The target was an ImmA/IrrE family metallo-endopeptidase from Corynebacterium, possibly a single domain of it.

Target sequence: MNLTHHDGGRKGYWHPASRTISTRRGLTIAEYKSTLTHEIAHAFHGDHYCHGHYKQRQERRADKWAANLLLSPRDVEEALIFNPYPAVAAYDLEVTQHLLETWLRTNHEKITTQPH

Starting nanobody, numbered sequentially along the chain: EVQLVESGGGLVQPGGSLRLSCTTSTSIFIFSVMGWYRQAPGKQRELVASIDLLGKANYADSMKGRFTISRDNARNTVFLEMNNLTTEDTAVYYCNANYFSFRRGETNYWGQGTQVTVSS

Folding the sequences together gives this model.
Amino acid sequence: MNLTHHDGGRKGYWHPASRTISTRRGLTIAEYKSTLTHEIAHAFHGDHYCHGHYKQRQERRADKWAANLLLSPRDVEEALIFNPYPAVAAYDLEVTQHLLETWLRTNHEKITTQPH
Amino acid sequence: EVQLVESGGGLVQPGGSLRLSCTTSTSIFIFSVMGWYRQAPGKQRELVASIDLLGKANYADSMKGRFTISRDNARNTVFLEMNNLTTEDTAVYYCNANYFSFRRGETNYWGQGTQVTVSS
């Protein structure tokens, strides 16, 4: 697997034929961590070029995989106690707002369920 | 498209109770601080209660502990339980979703409102 960088365009690319991940230069720490982990998800799953519904499924899987790798319920809850807005919590967690919102979409019950 | 739909308003006698609900048609609910506001005729819209994603509630001082806000994230619904109502509680009650991003800043989404009338 090869790692490289590029200017302009999307934050990250996965090129299955060459098994290459490319990340855009000038990303913040949050953007870089989130983008690189997302592209690693494609490499881990062996994702290939596709369109439409299949592409959307690959992207959702990559986002969920990256979110669950980088975020834990304890850390997310602590960040949201400090500030209730996901944008600010994501900054503190060093992930993009998009990645934290992806995590919340499927995991919010882990931080809002009362103990029993 | 973000839509907020309030229900549960109506006519009630002093001392009575009502439960308002607001359902959001989109998934921004779990990313938002949800709230209830009210506006009586000739008055400015005022905060009644808000509740964050973790369930931490904030109440306007004037509610005297008579109102309870809660949220059901699985159903994208926020509730307002109103007890011991008085004629001074007569107003249109609005649901609000308050969302923040660094790109756009603060965004507020409003429902159309539901009338609460407290009358003997």

All structures and binding effects described here were predicted by computation, and none was measured.

## Mutant 1: K56R

K56, in the binder's CDR2, had no steady contact with the target. When K56R was introduced, the predicted complex was tighter, and the mutant became the parent, the design on which further edits were made. R56 packed against target I81 and hydrogen-bonded to the backbone of L80 and I81. Arginine's flat guanidinium group offers several donors, which probably suited the carbonyls of this helix better than lysine's single amine.

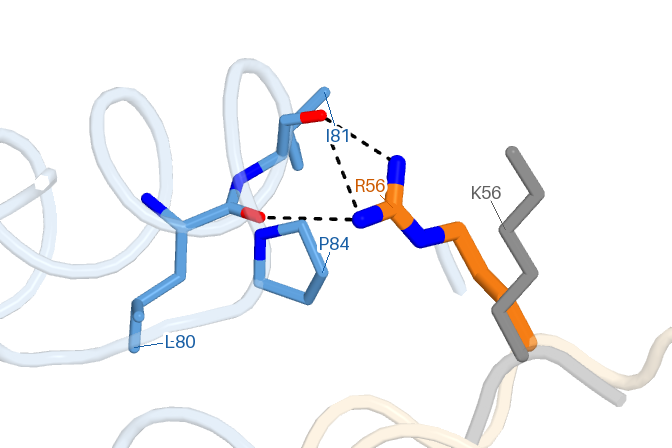
K56R beside target L80, I81 and P84, with the old side chain gray, the new one orange and the target's residues blue. The close-ups each come from a single predicted structure, whose polar contacts are dashed; the text follows the consensus of the predictions, so the two can differ.

## Mutant 2: L53S

The binder's L53, also in CDR2, lay against target L104. L53S was predicted to be strongly unfavorable, and the parent was kept. No reliable binding pose emerged. Serine is small and polar, and likely left a nonpolar patch uncovered.

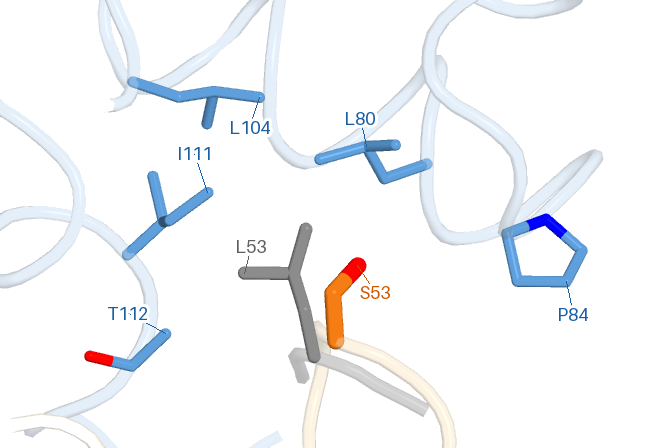
L53S, overlaid on the parent's pose, near target L80, L104, I111 and T112.

## Mutant 3: F100K

F100, in CDR3, packed against target Y85, A87 and V88, while its backbone hydrogen-bonded to Q97. The F100K variant looked like neither a better nor a worse binder in the prediction, and was set aside. K100 kept only Y85 and the backbone bond. The binder's F102 lost V88 but gained a backbone bond to Q97, and its F31 reached target P86. Lysine's hydrocarbon stem could apparently stand in for the ring against Y85.

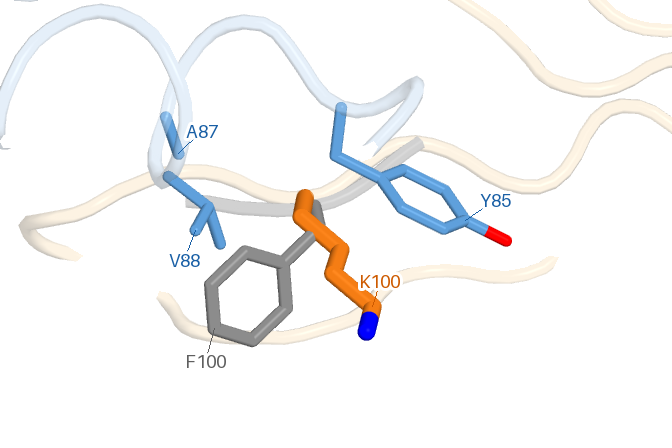
F100K with target Y85, A87 and V88.

## Mutant 4: R56V

The parent's R56 rested on target I81 and bonded to the backbone of L80 and I81. With R56V, the modelled complex was far weaker, so arginine stayed. The mutant had no dependable pose. Valine's side chain cannot donate hydrogen bonds, but the original lysine had managed without steady contacts, so a short, branched, uncharged residue may have been unsuitable in its own right.

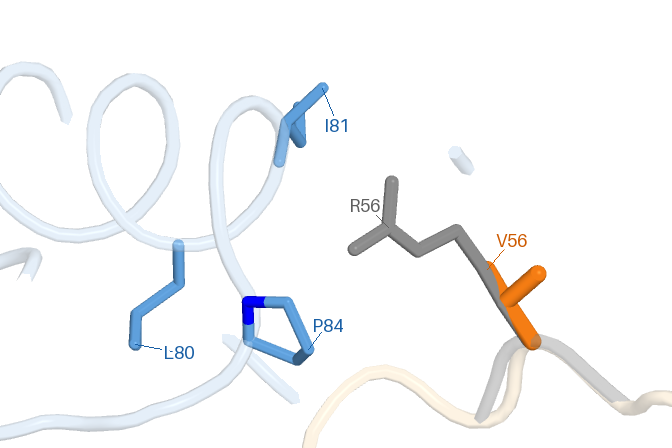
R56V, overlaid on the parent's pose, near target L80, I81 and P84.

## Mutant 5: L54D

L54, in CDR2, sat against target L80, I81 and I111. The computed effect of L54D was highly unfavorable, and the edit was dropped. The binder could not be placed with confidence. A carboxylate would have had to shed water among three aliphatic side chains, near the target's acidic E77, which was a plausible cause.

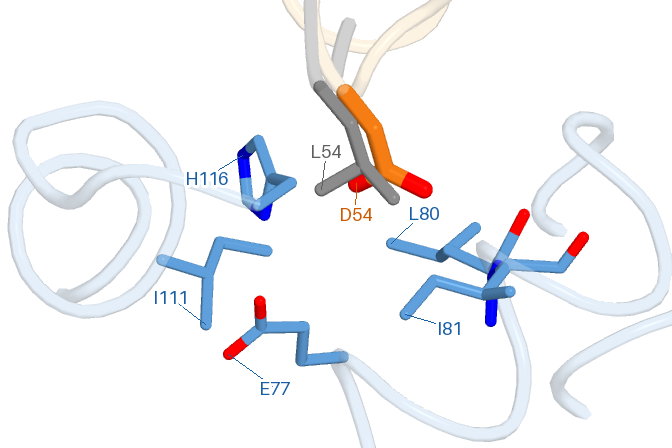
L54D, overlaid on the parent's pose, among target E77, L80, I81 and I111.

## Mutant 6: L54F

The same binder leucine, touching target L80, I81 and I111, was changed to phenylalanine. The L54F variant was predicted to be a better binder and became the parent. F54 kept all three partners and added E77 and H116, while the binder's F31 gained target P86. Binder I30 lost target R105, L53 lost L104, and R56 lost its bond to L80. Fuller coverage of the hydrophobic patch by the ring seemed to outweigh these losses.

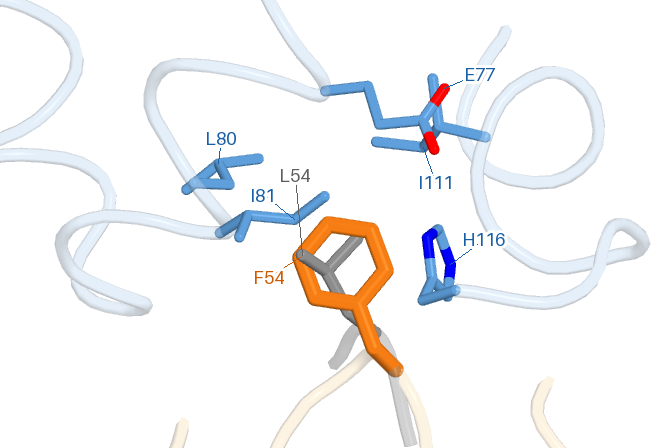
L54F among target E77, L80, I81, I111 and H116.

## Mutant 7: I30V, F31L and F100L

In CDR1, I30 touched target L104 and H108, and F31 touched P86, E101, L104 and R105. The binder's F100 contacted Y85, A87, V88 and Q97. When I30V, F31L and F100L were introduced together, the predicted complex was much weaker, and none was retained. No convincing pose was found. All three edits shrank nonpolar side chains and may have loosened the packing, though their separate effects were unknown.

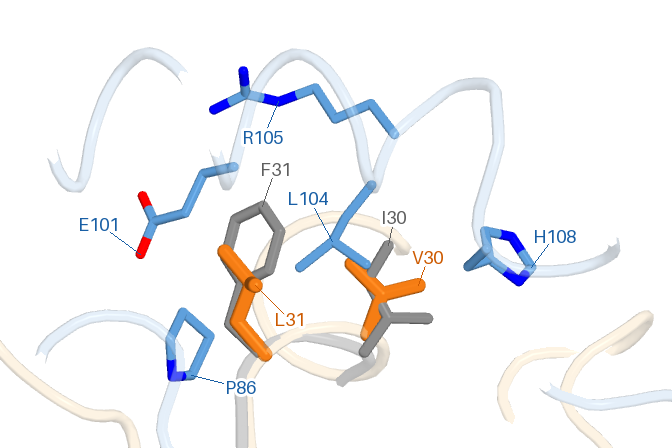
F31L and I30V, overlaid on the parent's pose, near target P86, E101, L104, R105 and H108.

## Mutant 8: D52S

D52, in CDR2, packed against target P84. D52S was computed to be very unfavorable and was discarded. S52 only grazed P84. The binder's F31 lost target P86 and R105, and its L53 lost T112, although its T26 picked up H108. These scattered changes suggested that aspartate helped position the loops, a role its one contact would not have revealed.

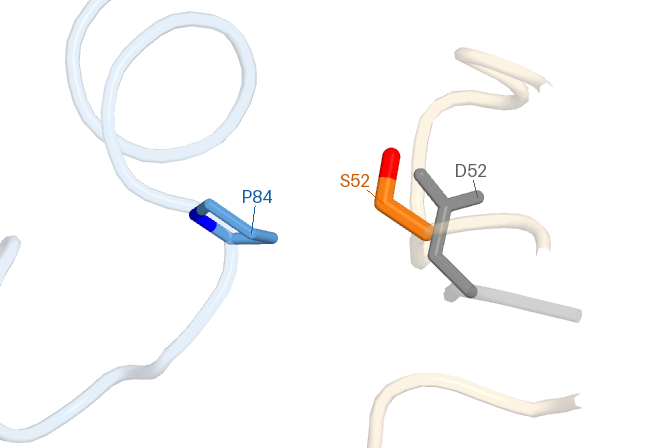
D52S beside target P84.

## Mutant 9: F102Y

F102, in CDR3, lay on target A87 and V88. As modelled, the F102Y variant bound about as well as the parent, which remained in place. Y102 gave up that packing and made a backbone hydrogen bond to target Q97, while the binder's F100 lost V88. The exchange was apparently even, and the new bond did not involve the added hydroxyl.

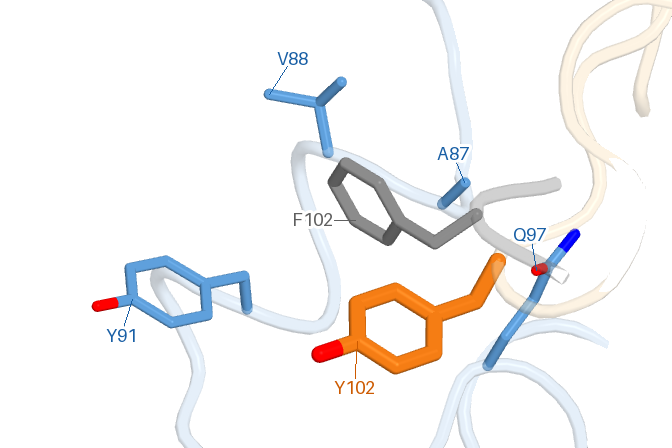
F102Y with target A87, V88, Y91 and Q97.

## Mutant 10: L53I

In this parent, L53 packed against target T112. With L53I, the complex was predicted to be far weaker, and leucine was kept. The pose became uncertain. Isoleucine matches leucine in size and hydrophobicity but branches closer to the backbone. Taken with L53S, this suggested that the position depended on leucine's shape as well as its nonpolar character.

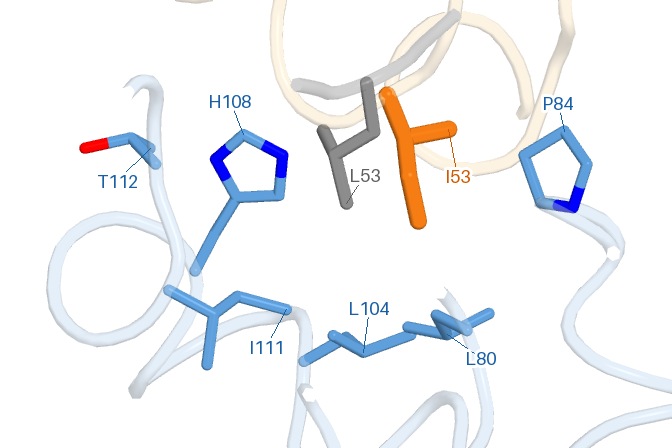
L53I near target L80, P84, L104, H108, I111 and T112.

## Mutant 11: F31Y, S101Y and F102W

The binder's F31 contacted target P86, E101, L104 and R105, its S101 brushed A87 and Q97, and its F102 covered A87 and V88. Together, F31Y, S101Y and F102W were strongly unfavorable in the prediction and were not carried forward. No trustworthy pose resulted. Three larger side chains may have crowded the interface, but this mutant could not single one out.

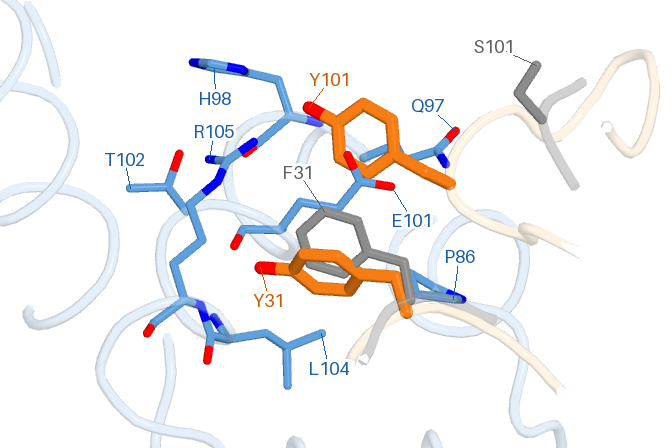
F31Y and S101Y, overlaid on the parent's pose, near target P86, Q97, E101, L104 and R105.

## Mutant 12: F31H

The binder's F31 lay between target P86 and the helix bearing E101, L104 and R105. The F31H variant looked like a much worse binder by computation, so the parent stood. It lacked a reliable pose. Histidine's smaller, more polar ring was probably a poor match for proline, leucine and the hydrocarbon stems of the two charged residues.

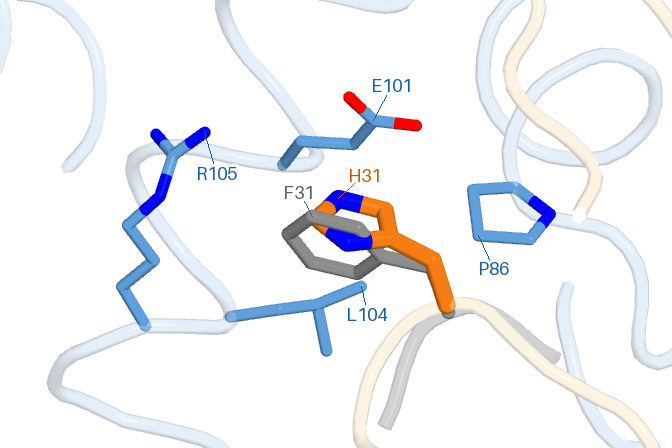
F31H, overlaid on the parent's pose, among target P86, E101, L104 and R105.

## Mutant 13: D52Y, R56F and Y99D

The binder's D52 touched target P84, and R56 packed on I81 and bonded to its backbone. Y99, in CDR3, hydrogen-bonded to target Q97 and E101 and leaned on the latter. When D52Y, R56F and Y99D were introduced, the modelled complex was far weaker, and all were dropped. The binder had no assured placement. Added bulk at 52, lost donors at 56 and a negative charge near target E101 could each have contributed.

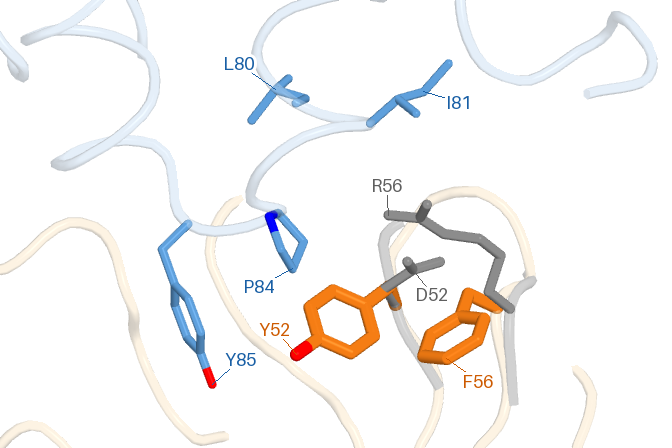
R56F and D52Y, overlaid on the parent's pose, near target L80, I81, P84 and Y85.

## Mutant 14: S27R, F54Y and F102I

S27, in CDR1, barely reached target R105. The binder's F54 contacted E77, L80, I81, I111 and H116, and its F102 contacted A87 and V88. The combination of S27R, F54Y and F102I was predicted to be highly unfavorable, leaving the parent unchanged. No pose was credible. Repulsion from target R105 or a hydroxyl in the hydrophobic patch might have been responsible, but no edit was isolated.

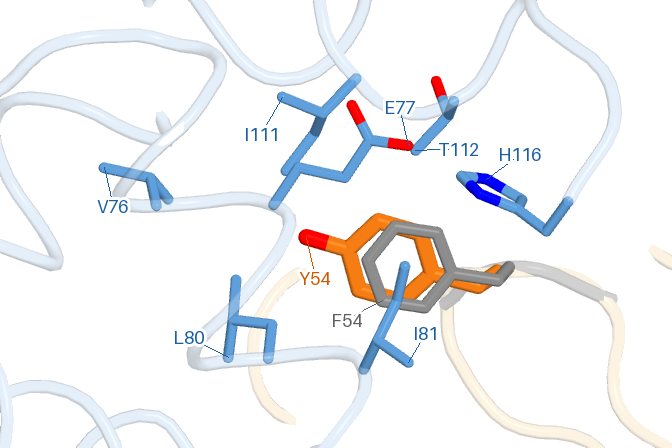
F54Y, overlaid on the parent's pose, among target E77, L80, I81, I111 and H116.

## Mutant 15: I30Y, F54W and S101I

The binder's I30 met target L104 and H108, F54 occupied the patch around L80, I81 and I111, and S101 skimmed A87 and Q97. The variant with I30Y, F54W and S101I was expected to bind much worse and was set aside. Its pose was unresolved. Every edit added volume, so crowding was possible at any of the three sites.

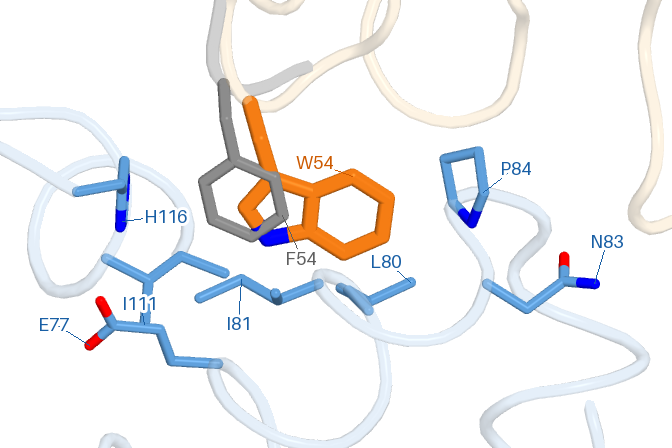
F54W, overlaid on the parent's pose, among target E77, L80, I81, I111 and H116.

## Mutant 16: I30L, F100K and F102Y

The binder's I30 touched target L104 and H108. Its F100 and F102 shared A87 and V88, with F100 also contacting Y85 and Q97. When I30L, F100K and F102Y were introduced, the predicted complex was tighter, and this mutant became the parent. L30 kept only H108, K100 packed on Y85, and both K100 and Y102 made backbone hydrogen bonds to Q97. The contacts did not clearly explain the gain. F100K and F102Y had each been neutral alone, and I30L was not tried singly, so the credit belonged to the set.

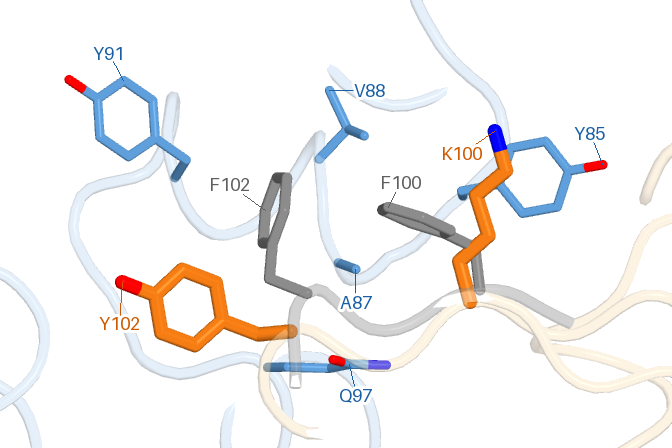
F100K and F102Y with target Y85, A87, V88, Y91 and Q97.

## Mutant 17: V33F, F54T and S101A

V33, in CDR1, packed against target Y85. The binder's F54 covered L80, I81, I111 and their neighbors, while S101 barely met A87 and Q97. Jointly, V33F, F54T and S101A were computed to be very unfavorable and were discarded. No firm pose was obtained. Threonine may have underfilled the hydrophobic patch, or the new ring may have crowded target Y85, but the effects could not be separated.

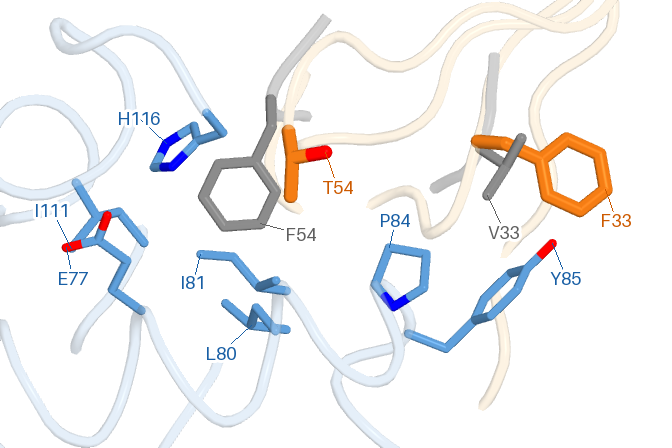
F54T and V33F, overlaid on the parent's pose, near target L80, I81, P84, Y85 and I111.

## Mutant 18: F31Y

The parent's F31 still rested on target P86, E101, L104 and R105. The F31Y variant was predicted to be a far worse binder, and phenylalanine stayed. One added hydroxyl was enough to leave the pose in doubt. Together with F31H, this pointed to a snug site with little tolerance for polar atoms. The same edit could therefore have accounted for the outcome of mutant 11.

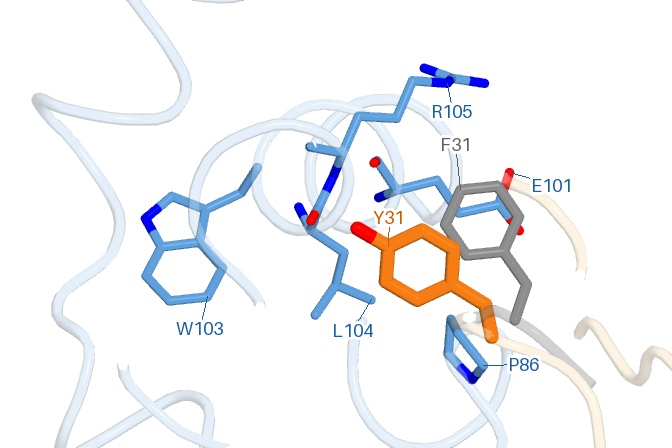
F31Y, overlaid on the parent's pose, among target P86, E101, W103, L104 and R105.

## Mutant 19: L30F

The binder's L30 touched target H108. With L30F, the modelled complex was essentially no different in strength, and the parent was kept. F30 reached both H108 and T112, and the binder's S27 hydrogen-bonded to target R105, but its F31 lost P86. There was evidently room for a ring, though the gains and the loss seemed to cancel.

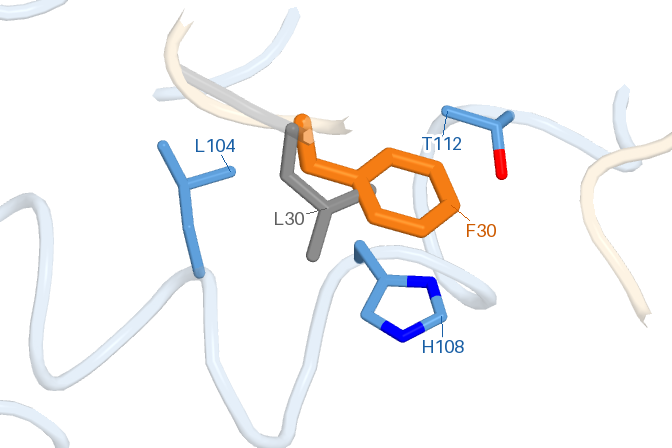
L30F with target L104, H108 and T112.

## What the predictions favored

The best design was mutant 16, which carried I30L, L54F, K56R, F100K and F102Y. It had a confidently modelled interface and was predicted to bind far better than the starting nanobody.

Final sequence: EVQLVESGGGLVQPGGSLRLSCTTSTSIFLFSVMGWYRQAPGKQRELVASIDLFGRANYADSMKGRFTISRDNARNTVFLEMNNLTTEDTAVYYCNANYKSYRRGETNYWGQGTQVTVSS

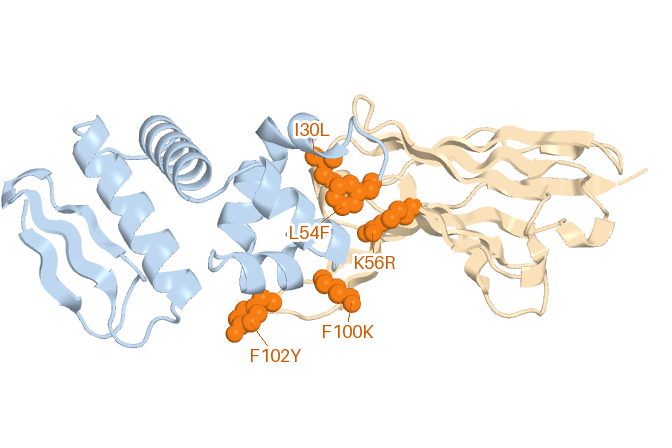
The final complex, with the target pale blue, the binder pale orange and the side chains that differ from the start as orange spheres.

The predictions favored phenylalanine at two binder positions: F54 on the target's L80, I81 and I111, and F31 between P86 and the helix carrying E101, L104 and R105. Around these, they preferred arginine at binder position 56 for the backbone of target I81, leucine at 53 against T112, and aspartate at 52 beside P84.

The binder's V33 and N98 met target Y85, and its Y99 hydrogen-bonded to Q97 and E101, although none of the three was edited alone. Positions 30, 100 and 102 were more forgiving. The first accepted isoleucine, leucine or phenylalanine against target H108, and the other two could trade packing on A87 and V88 for a second backbone bond to Q97.

The predictions argued against a polar ring at binder position 31, a negative charge at 54, serine at 52 or 53, and early-branching replacements for L53 or R56. Tyrosine, tryptophan and threonine at 54 appeared only in combinations with much weaker predicted binding, which made them suspect without establishing them as the cause.